Designing a nanobody against a proteasome assembly chaperone 4 family protein

A phenylalanine on the first strand of the target was the landmark of this site, with the methionines of the final helix nearby. The target was a proteasome assembly chaperone 4 family protein from Phascolarctobacterium, possibly just one domain of it, and the binder was a nanobody.

Target sequence: MKSFVLASGELPYMISAYIILCGDDMIIVISGGEKEHVGAVALGSPRPSLENSKNISSNASLLCLLGHKDDILAREAALRLSRKYNKNVVVTVGIHIDRATGDDLKEVEKNFHVILNMIEDMMVAI

Starting nanobody: QVQLQESGGGLVQPGGSLRLSCAASGTDFSLSSLGWYRQAPGKERELVASINKYGNPVYAESVEGRFTISRDNVKNTLYLQMNSLKPEDTAMYYCRDFRTNSWGQGTQVTVSS

Here is the predicted structure of the unmutated complex.
Amino acid sequence: MKSFVLASGELPYMISAYIILCGDDMIIVISGGEKEHVGAVALGSPRPSLENSKNISSNASLLCLLGHKDDILAREAALRLSRKYNKNVVVTVGIHIDRATGDDLKEVEKNFHVILNMIEDMMVAI
Amino acid sequence: QVQLQESGGGLVQPGGSLRLSCAASGTDFSLSSLGWYRQAPGKERELVASINKYGNPVYAESVEGRFTISRDNVKNTLYLQMNSLKPEDTAMYYCRDFRTNSWGQGTQVTVSS
Repeated sequence: MKSFVLASGELPYMISAYIILCGDDMIIVISGGEKEHVGAVALGSPRPSLENSKNISSNASLLCLLGHKDDILAREAALRLSRKYNKNVVVTVGIHIDRATGDDLKEVEKNFHVILNMIEDMMVAI
Repeated sequence: QVQLQESGGGLVQPGGSLRLSCAASGTDFSLSSLGWYRQAPGKERELVASINKYGNPVYAESVEGRFTISRDNVKNTLYLQMNSLKPEDTAMYYCRDFRTNSWGQGTQVTVSS
């Protein structure tokens, strides 16, 4: 299996991704903040769009362990990537910043979205 | 007439270092995402590292921590600093401009004791 690493931002807001290409499917570990962990897991599954069966949509299954934000981010990544690539995509997210403020969360979300853009850039390159 | 020319390859012992360069003419690298690929005999060409136009890199896990991709848009040049080289890094290395889908002719890297 081929695998890739990438990161965005600076501590304490740095978001890292480890990507494994598993046949036609993708497995992605996204982590950030002060301690590595798993806060949520999402499986994105592509399907024909209900509005137009020629377009691809996706569905997500979630397992949430910690923190409301991790499940939202895991779901977003799994849906976006599975729809775009018509692939099953597993995403784990674990991001922890102690006593995070609203500004801390905005910086984390910015870096998370840069990570998704970088994953898409990687897919063009492979 | 986009032309990409790699240089800096050679023979090096395990643990050694090389710096690859890719100079471009007929295109403006500042507009492009760029990448280094390698192909060993009998294997398919694989992505080693890429860098987007904003400077964000992606690395194959096998080279992460050892190789550094960088760009100099003023000199219209892409670089690959290769440290802690291993025999499995032996390959022909190619530069690619993703926007124009242009490739260089390659530079050979050989890691052998």

Numbering ran sequentially along each chain, without an antibody scheme. All structures were computer models, and all binding effects were predicted from them rather than measured.

At the start, the binder's CDR2 and adjoining framework lay along the target's strand at S3 to L6 and reached its helix at M118 and M122. Binder Y37, L47 and F98 met the helix end at target A125. Each step applied one or two swaps to the best design so far, called the reference.

Step 1. Against the reference, P to V at position 57 was predicted to give a much poorer binder. This CDR2 proline had only grazed target L6 and M118, yet the valine variant had no reliable docked model. Proline restricts the backbone, so a change in loop shape may have mattered more than those contacts. The swap was dropped.

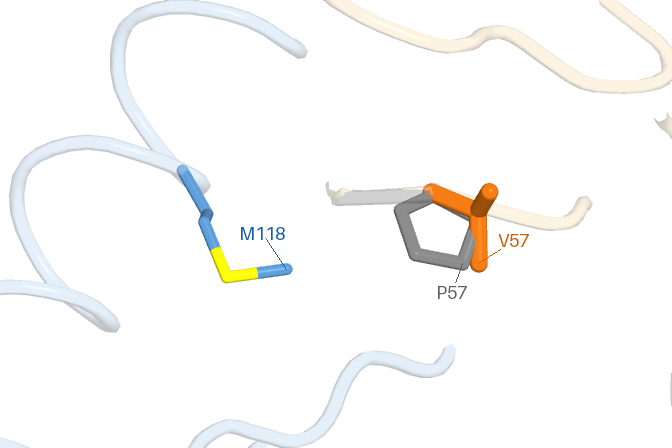
P to V at binder position 57 near target M118, with the old side chain gray, the new one orange and target residues blue. Dashes in these pictures mark polar contacts in a single prediction; only those that persist from model to model count as bonds in the text.

Step 2. For V to I at position 58, in CDR2, predicted binding moved upward. Valine had packed against target F4, L6 and M122. Isoleucine, one carbon larger, kept all three and reached M118, plausibly filling more of the hydrophobic patch between strand and helix. This became the reference.

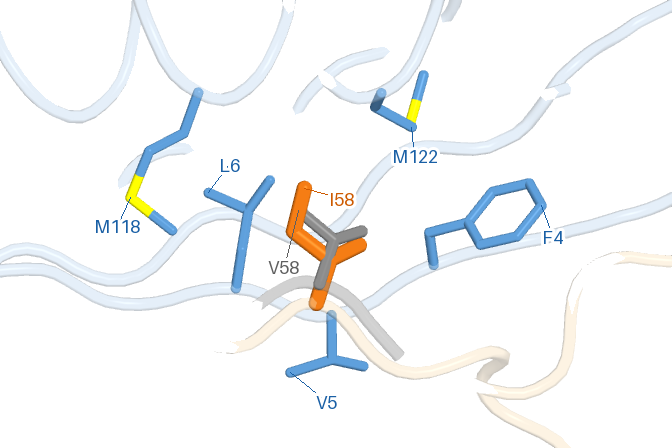
V to I at position 58, with target F4, L6, M118 and M122.

Step 3. Y to N at position 59 was flagged for a large predicted affinity loss. The backbone of this CDR2 tyrosine had hydrogen-bonded to the backbone of target V5, as neighbouring strands do. With asparagine, the binder could not be placed with confidence, so Y59 stayed.

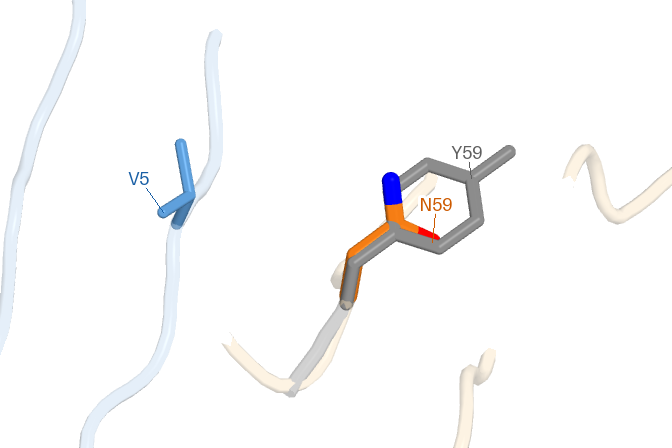
Y to N at position 59, beside target V5.

Step 4. The predicted effect of Y to H at position 59 was much weaker binding. The backbone bond to target V5 survived, so the contacts did not explain the loss. Tyrosine may have helped support the binder's own structure, and it was retained.

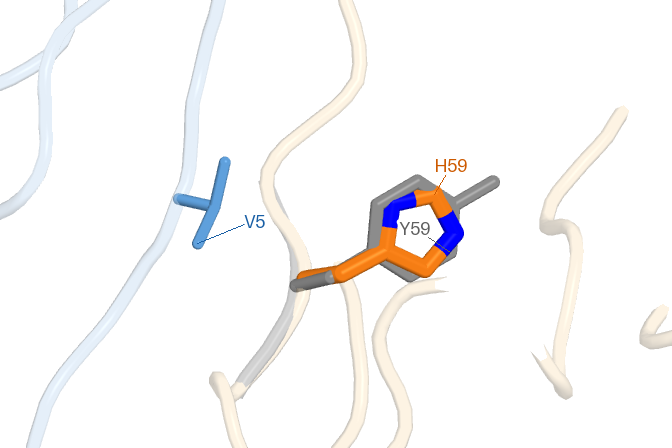
Y to H at position 59, beside target V5.

Step 5. With L to F at position 34 and N to Q at position 56, binding was predicted to improve. Position 34, in CDR1, had no steady target contact either way. In CDR2, the longer glutamine lay against target M118 as asparagine had, while binder E61 lost a contact with target V5. The contacts offered no clear cause, and neither swap could be credited alone. Both entered the reference.

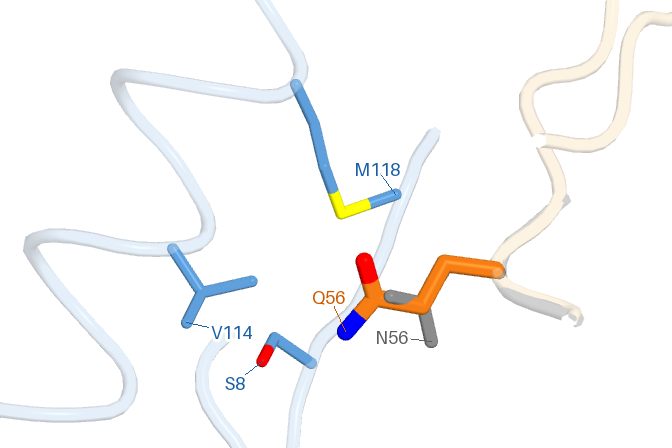
N to Q at position 56, with target S8, V114 and M118.

Step 6. After G to D at position 55, predicted affinity was about the same. Neither residue at this CDR2 position held a contact with the target, so the new charge probably faced solvent. The reference kept glycine.

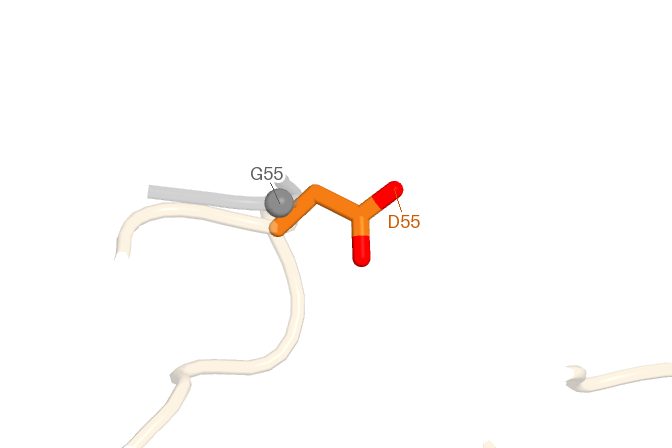
G to D at position 55, with no target residue close enough to draw.

Step 7. Y to S at position 59 with F to R at position 98 was predicted to leave a poorer binder. Serine kept the backbone bond to target V5. In CDR3, arginine packed on target A125 as phenylalanine had, and added a salt bridge and a hydrogen bond to target D121, the latter to its backbone. Given steps 3 and 4, losing tyrosine was a plausible cause, but arginine's own effect was unresolved. Neither swap was kept.

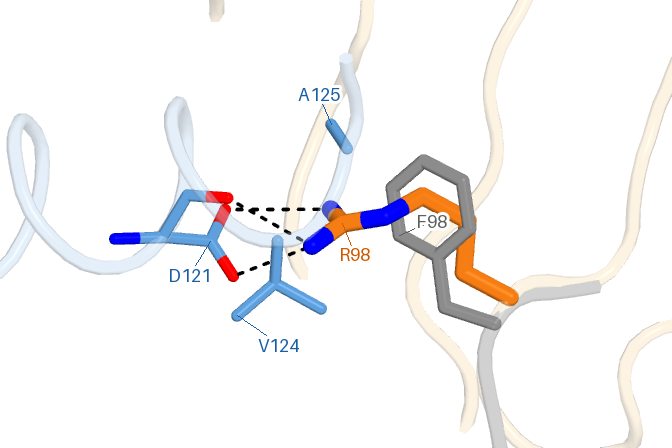
F to R at position 98, with target D121, V124 and A125.

Step 8. For I to S at position 58 with Y to I at position 59, predicted binding went sharply downward. No dependable complex emerged. Small, polar serine could hardly replace isoleucine against target F4, L6, M118 and M122, and the tyrosine beside target V5 was also gone. Either might have sufficed, and both swaps were discarded.

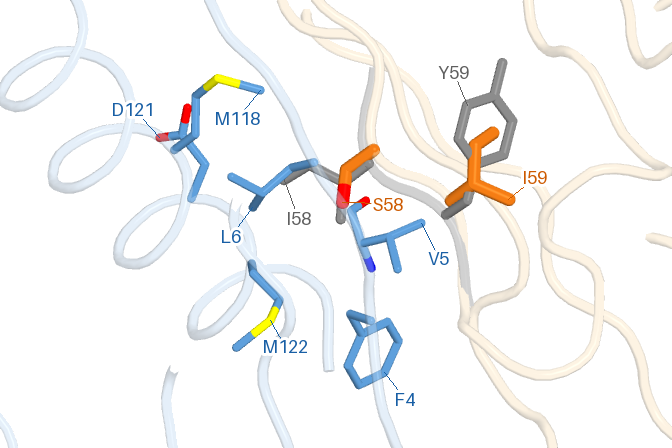
I to S at position 58 and Y to I at position 59, laid onto the earlier pose near target F4, V5, L6 and M122.

Step 9. I to F at position 58 was flagged for a large predicted affinity loss. The contacts with target F4, L6, M118 and M122 gave way to an uncertain placement. Phenylalanine is hydrophobic too, so its broad, rigid ring was probably the wrong shape for the space. I58 stayed.

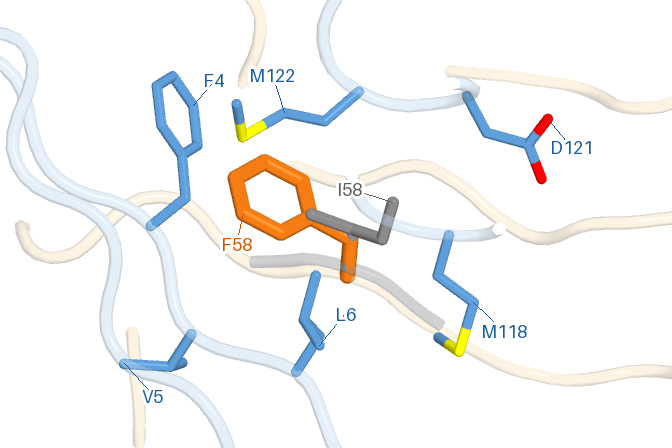
I to F at position 58, laid onto the earlier pose near target F4, L6, M118 and M122.

Step 10. The computed effect of I to L at position 58 with F to L at position 98 was little or no change in binding. L58 held target F4, L6 and M122 but not M118, while L98 kept the contact with target A125. Both swaps may have been neutral, or they may have cancelled. The reference stood.

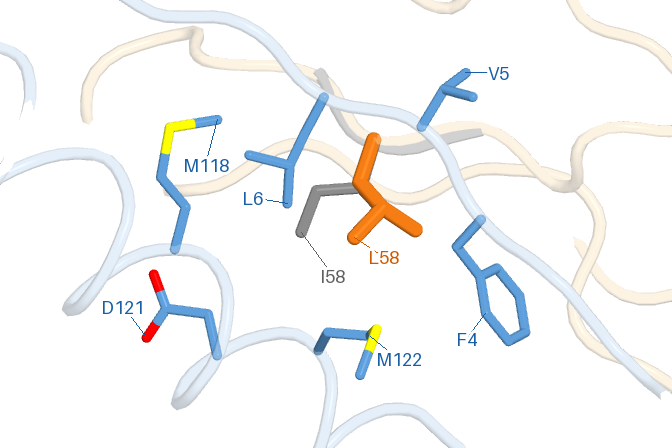
I to L at position 58, with target F4, L6, M118 and M122.

Step 11. With F to I at position 98, binding was predicted to improve. Both residues packed against target A125, so no new partner accounted for the gain. A compact, branched side chain perhaps fitted the helix end better than a ring. This became the reference.

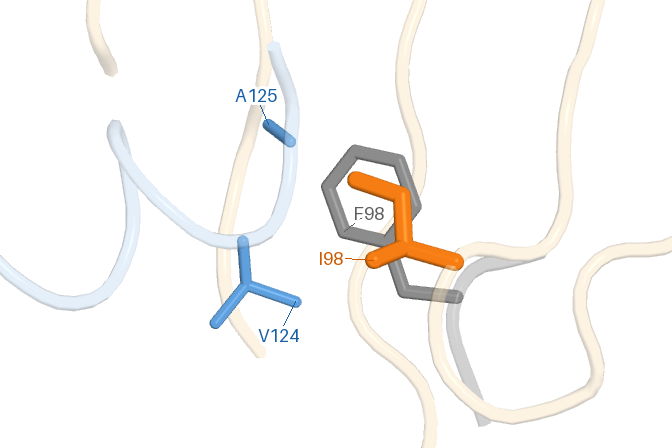
F to I at position 98, with target V124 and A125.

Step 12. After R to Y at position 96, predicted affinity was far lower. In the reference, this CDR3 arginine hydrogen-bonded to the backbone of target A125, and with tyrosine no convincing binding mode was found. The end of a helix exposes carbonyl oxygens, which suit a long, positively charged donor. R96 was retained.

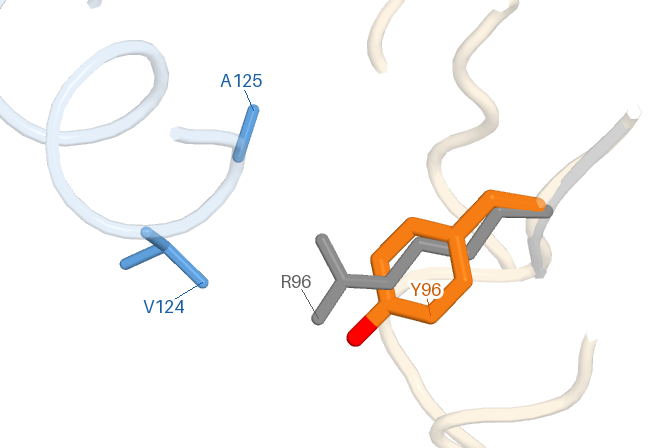
R to Y at position 96, laid onto the earlier pose near target V124 and A125.

Step 13. I to V at position 58 was predicted to leave the binder essentially unchanged. Valine kept target F4, L6 and M122 but lost M118 and D121, which isoleucine by now also touched. Binder I98 gained a contact with target V124, perhaps compensating. The advantage seen in step 2 thus seemed to depend on the surrounding residues. The reference kept I58.

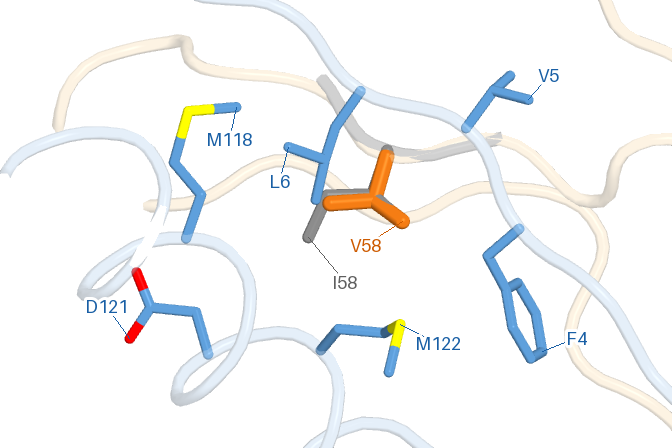
I to V at position 58, with target F4, L6, M118, D121 and M122.

Step 14. For N to S at position 52 with P to Y at position 57, predicted binding moved downward. In CDR2, N52 had hydrogen-bonded to target D121, which the shorter serine no longer contacted. Y57 brushed target L6 and M118 as proline had, so docking did not strictly require proline, and binder E61 regained target V5. The lost bond was a plausible cause, though it was not isolated. Both swaps were dropped.

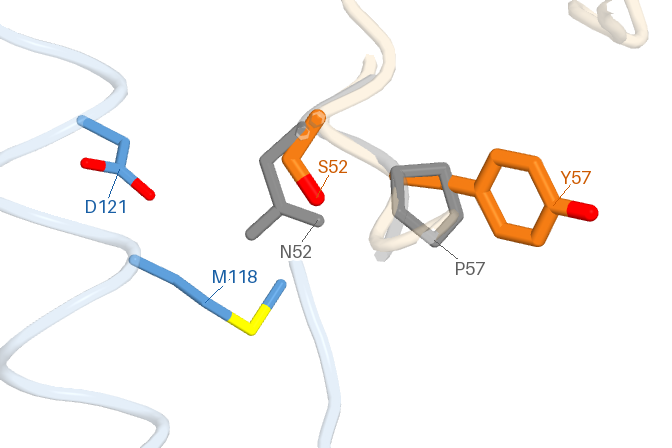
N to S at position 52 and P to Y at position 57, with target M118 and D121.

Step 15. I to L at position 58 with R to S at position 96 was flagged for a predicted affinity loss. Leucine gave up target M118 and D121, and serine lost the bond to target A125. Binder L47 also lost target I126, while binder I98 gained V124. Since leucine had appeared tolerable in step 10, the missing arginine was the likelier cause. Neither swap was kept.

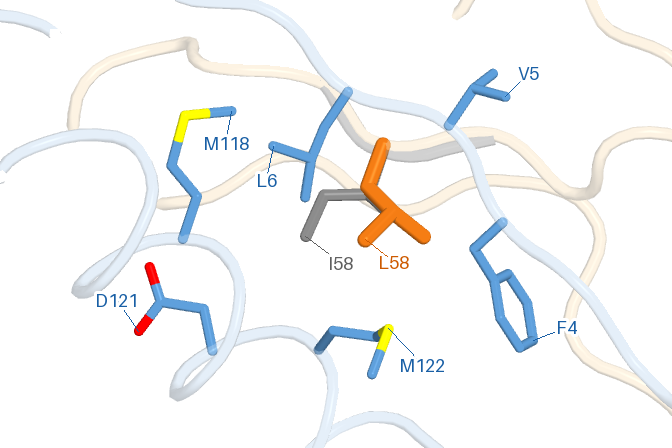
I to L at position 58, with target F4, L6, M118, D121 and M122.

Step 16. The predicted effect of I to F at position 58 with R to S at position 96 was much weaker binding. The packing around target F4 and the bond to target A125 were both altered, and the complex could not be modelled reliably. Phenylalanine alone had been as disruptive in step 9, whereas serine had allowed docking in step 15, which pointed to the ring. The reference stood.

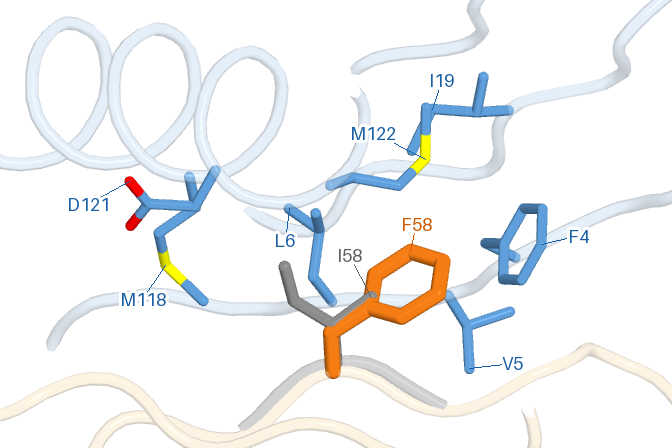
I to F at position 58, laid onto the earlier pose near target F4, L6, M118 and M122.

Step 17. With R to E at position 96, binding was predicted to be severely compromised. No trustworthy docking remained. Glutamate could not donate arginine's hydrogen bond to target A125, and its negative charge was probably repelled by the carbonyls at the helix end. R96 stayed.

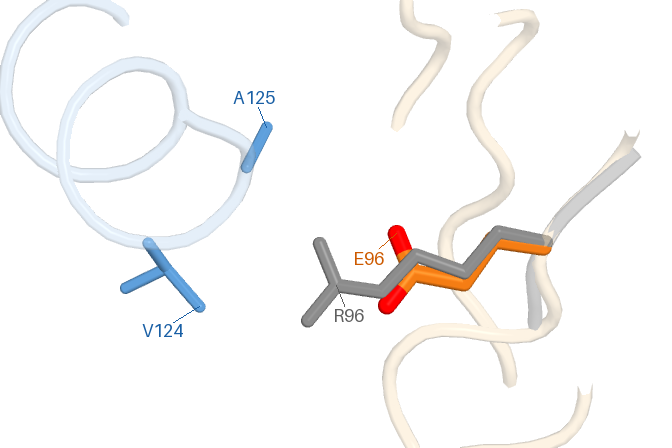
R to E at position 96, laid onto the earlier pose near target V124 and A125.

Step 18. After Q to E at position 56, predicted affinity was about the same. Both side chains rested on target M118, suggesting that this contact used their shared carbon stem and was indifferent to charge at the tip. The reference kept glutamine.

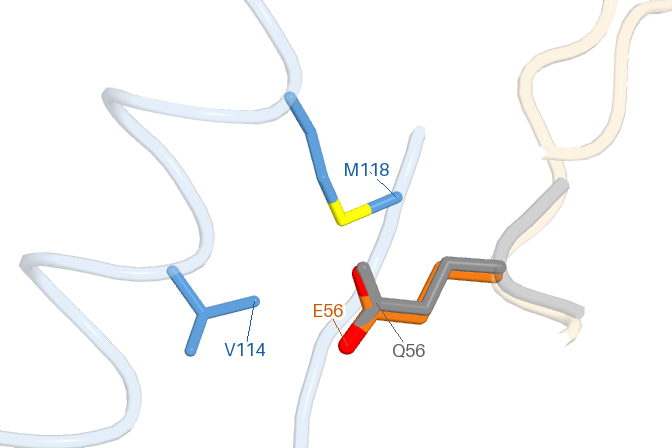
Q to E at position 56, with target V114 and M118.

Step 19. N to V at position 52 was predicted to give a much poorer binder. Valine touched target D121 but could not hydrogen-bond to it, probably leaving the carboxylate against a nonpolar group. Binder I58 also lost target F4, while binder E61 regained V5. The swap was dropped.

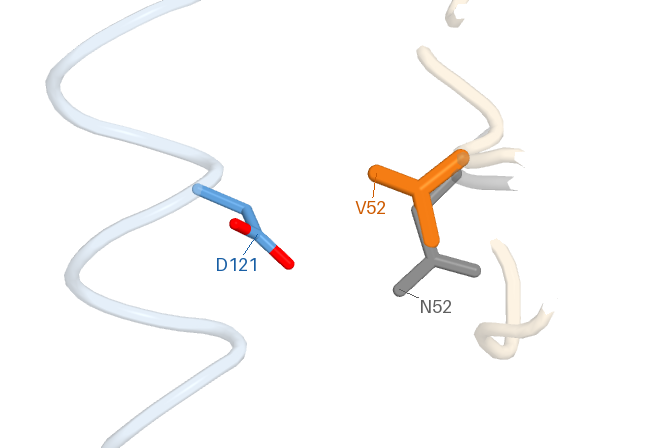
N to V at position 52, beside target D121.

The best design was the reference from step 11, carrying F34, Q56, I58 and I98. Its interface was modelled with confidence, and it was predicted to bind far better than the starting nanobody.

Final nanobody: QVQLQESGGGLVQPGGSLRLSCAASGTDFSLSSFGWYRQAPGKERELVASINKYGQPIYAESVEGRFTISRDNVKNTLYLQMNSLKPEDTAMYYCRDIRTNSWGQGTQVTVSS

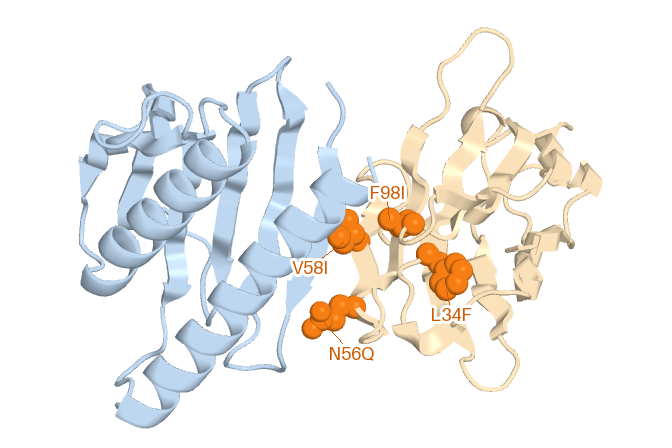
The final complex, with the target pale blue, the binder pale orange and side chains that differ from the start as orange spheres.

For this target, the predictions favored an aliphatic side chain at binder position 58, against target F4, L6 and M122. Isoleucine reached furthest, valine and leucine appeared tolerable, and phenylalanine was strongly disfavored. Along the target's strand, binder Y59 and E61 made backbone bonds to V5 and S3, and every variant lacking that tyrosine fared worse.

On the helix, the predictions favored hydrogen-bond donors: binder N52 for target D121, and binder R96 for the backbone of target A125. Isoleucine was preferred to phenylalanine at binder position 98, packing on A125 alongside the untested framework residues Y37 and L47. Binder positions 55 and 56 tolerated a negative charge, and F34 and Q56 were supported only as a pair. The swaps to avoid, by these predictions, were valine at 52 or 57, a large ring at 58, replacement of Y59, and tyrosine or glutamate at 96.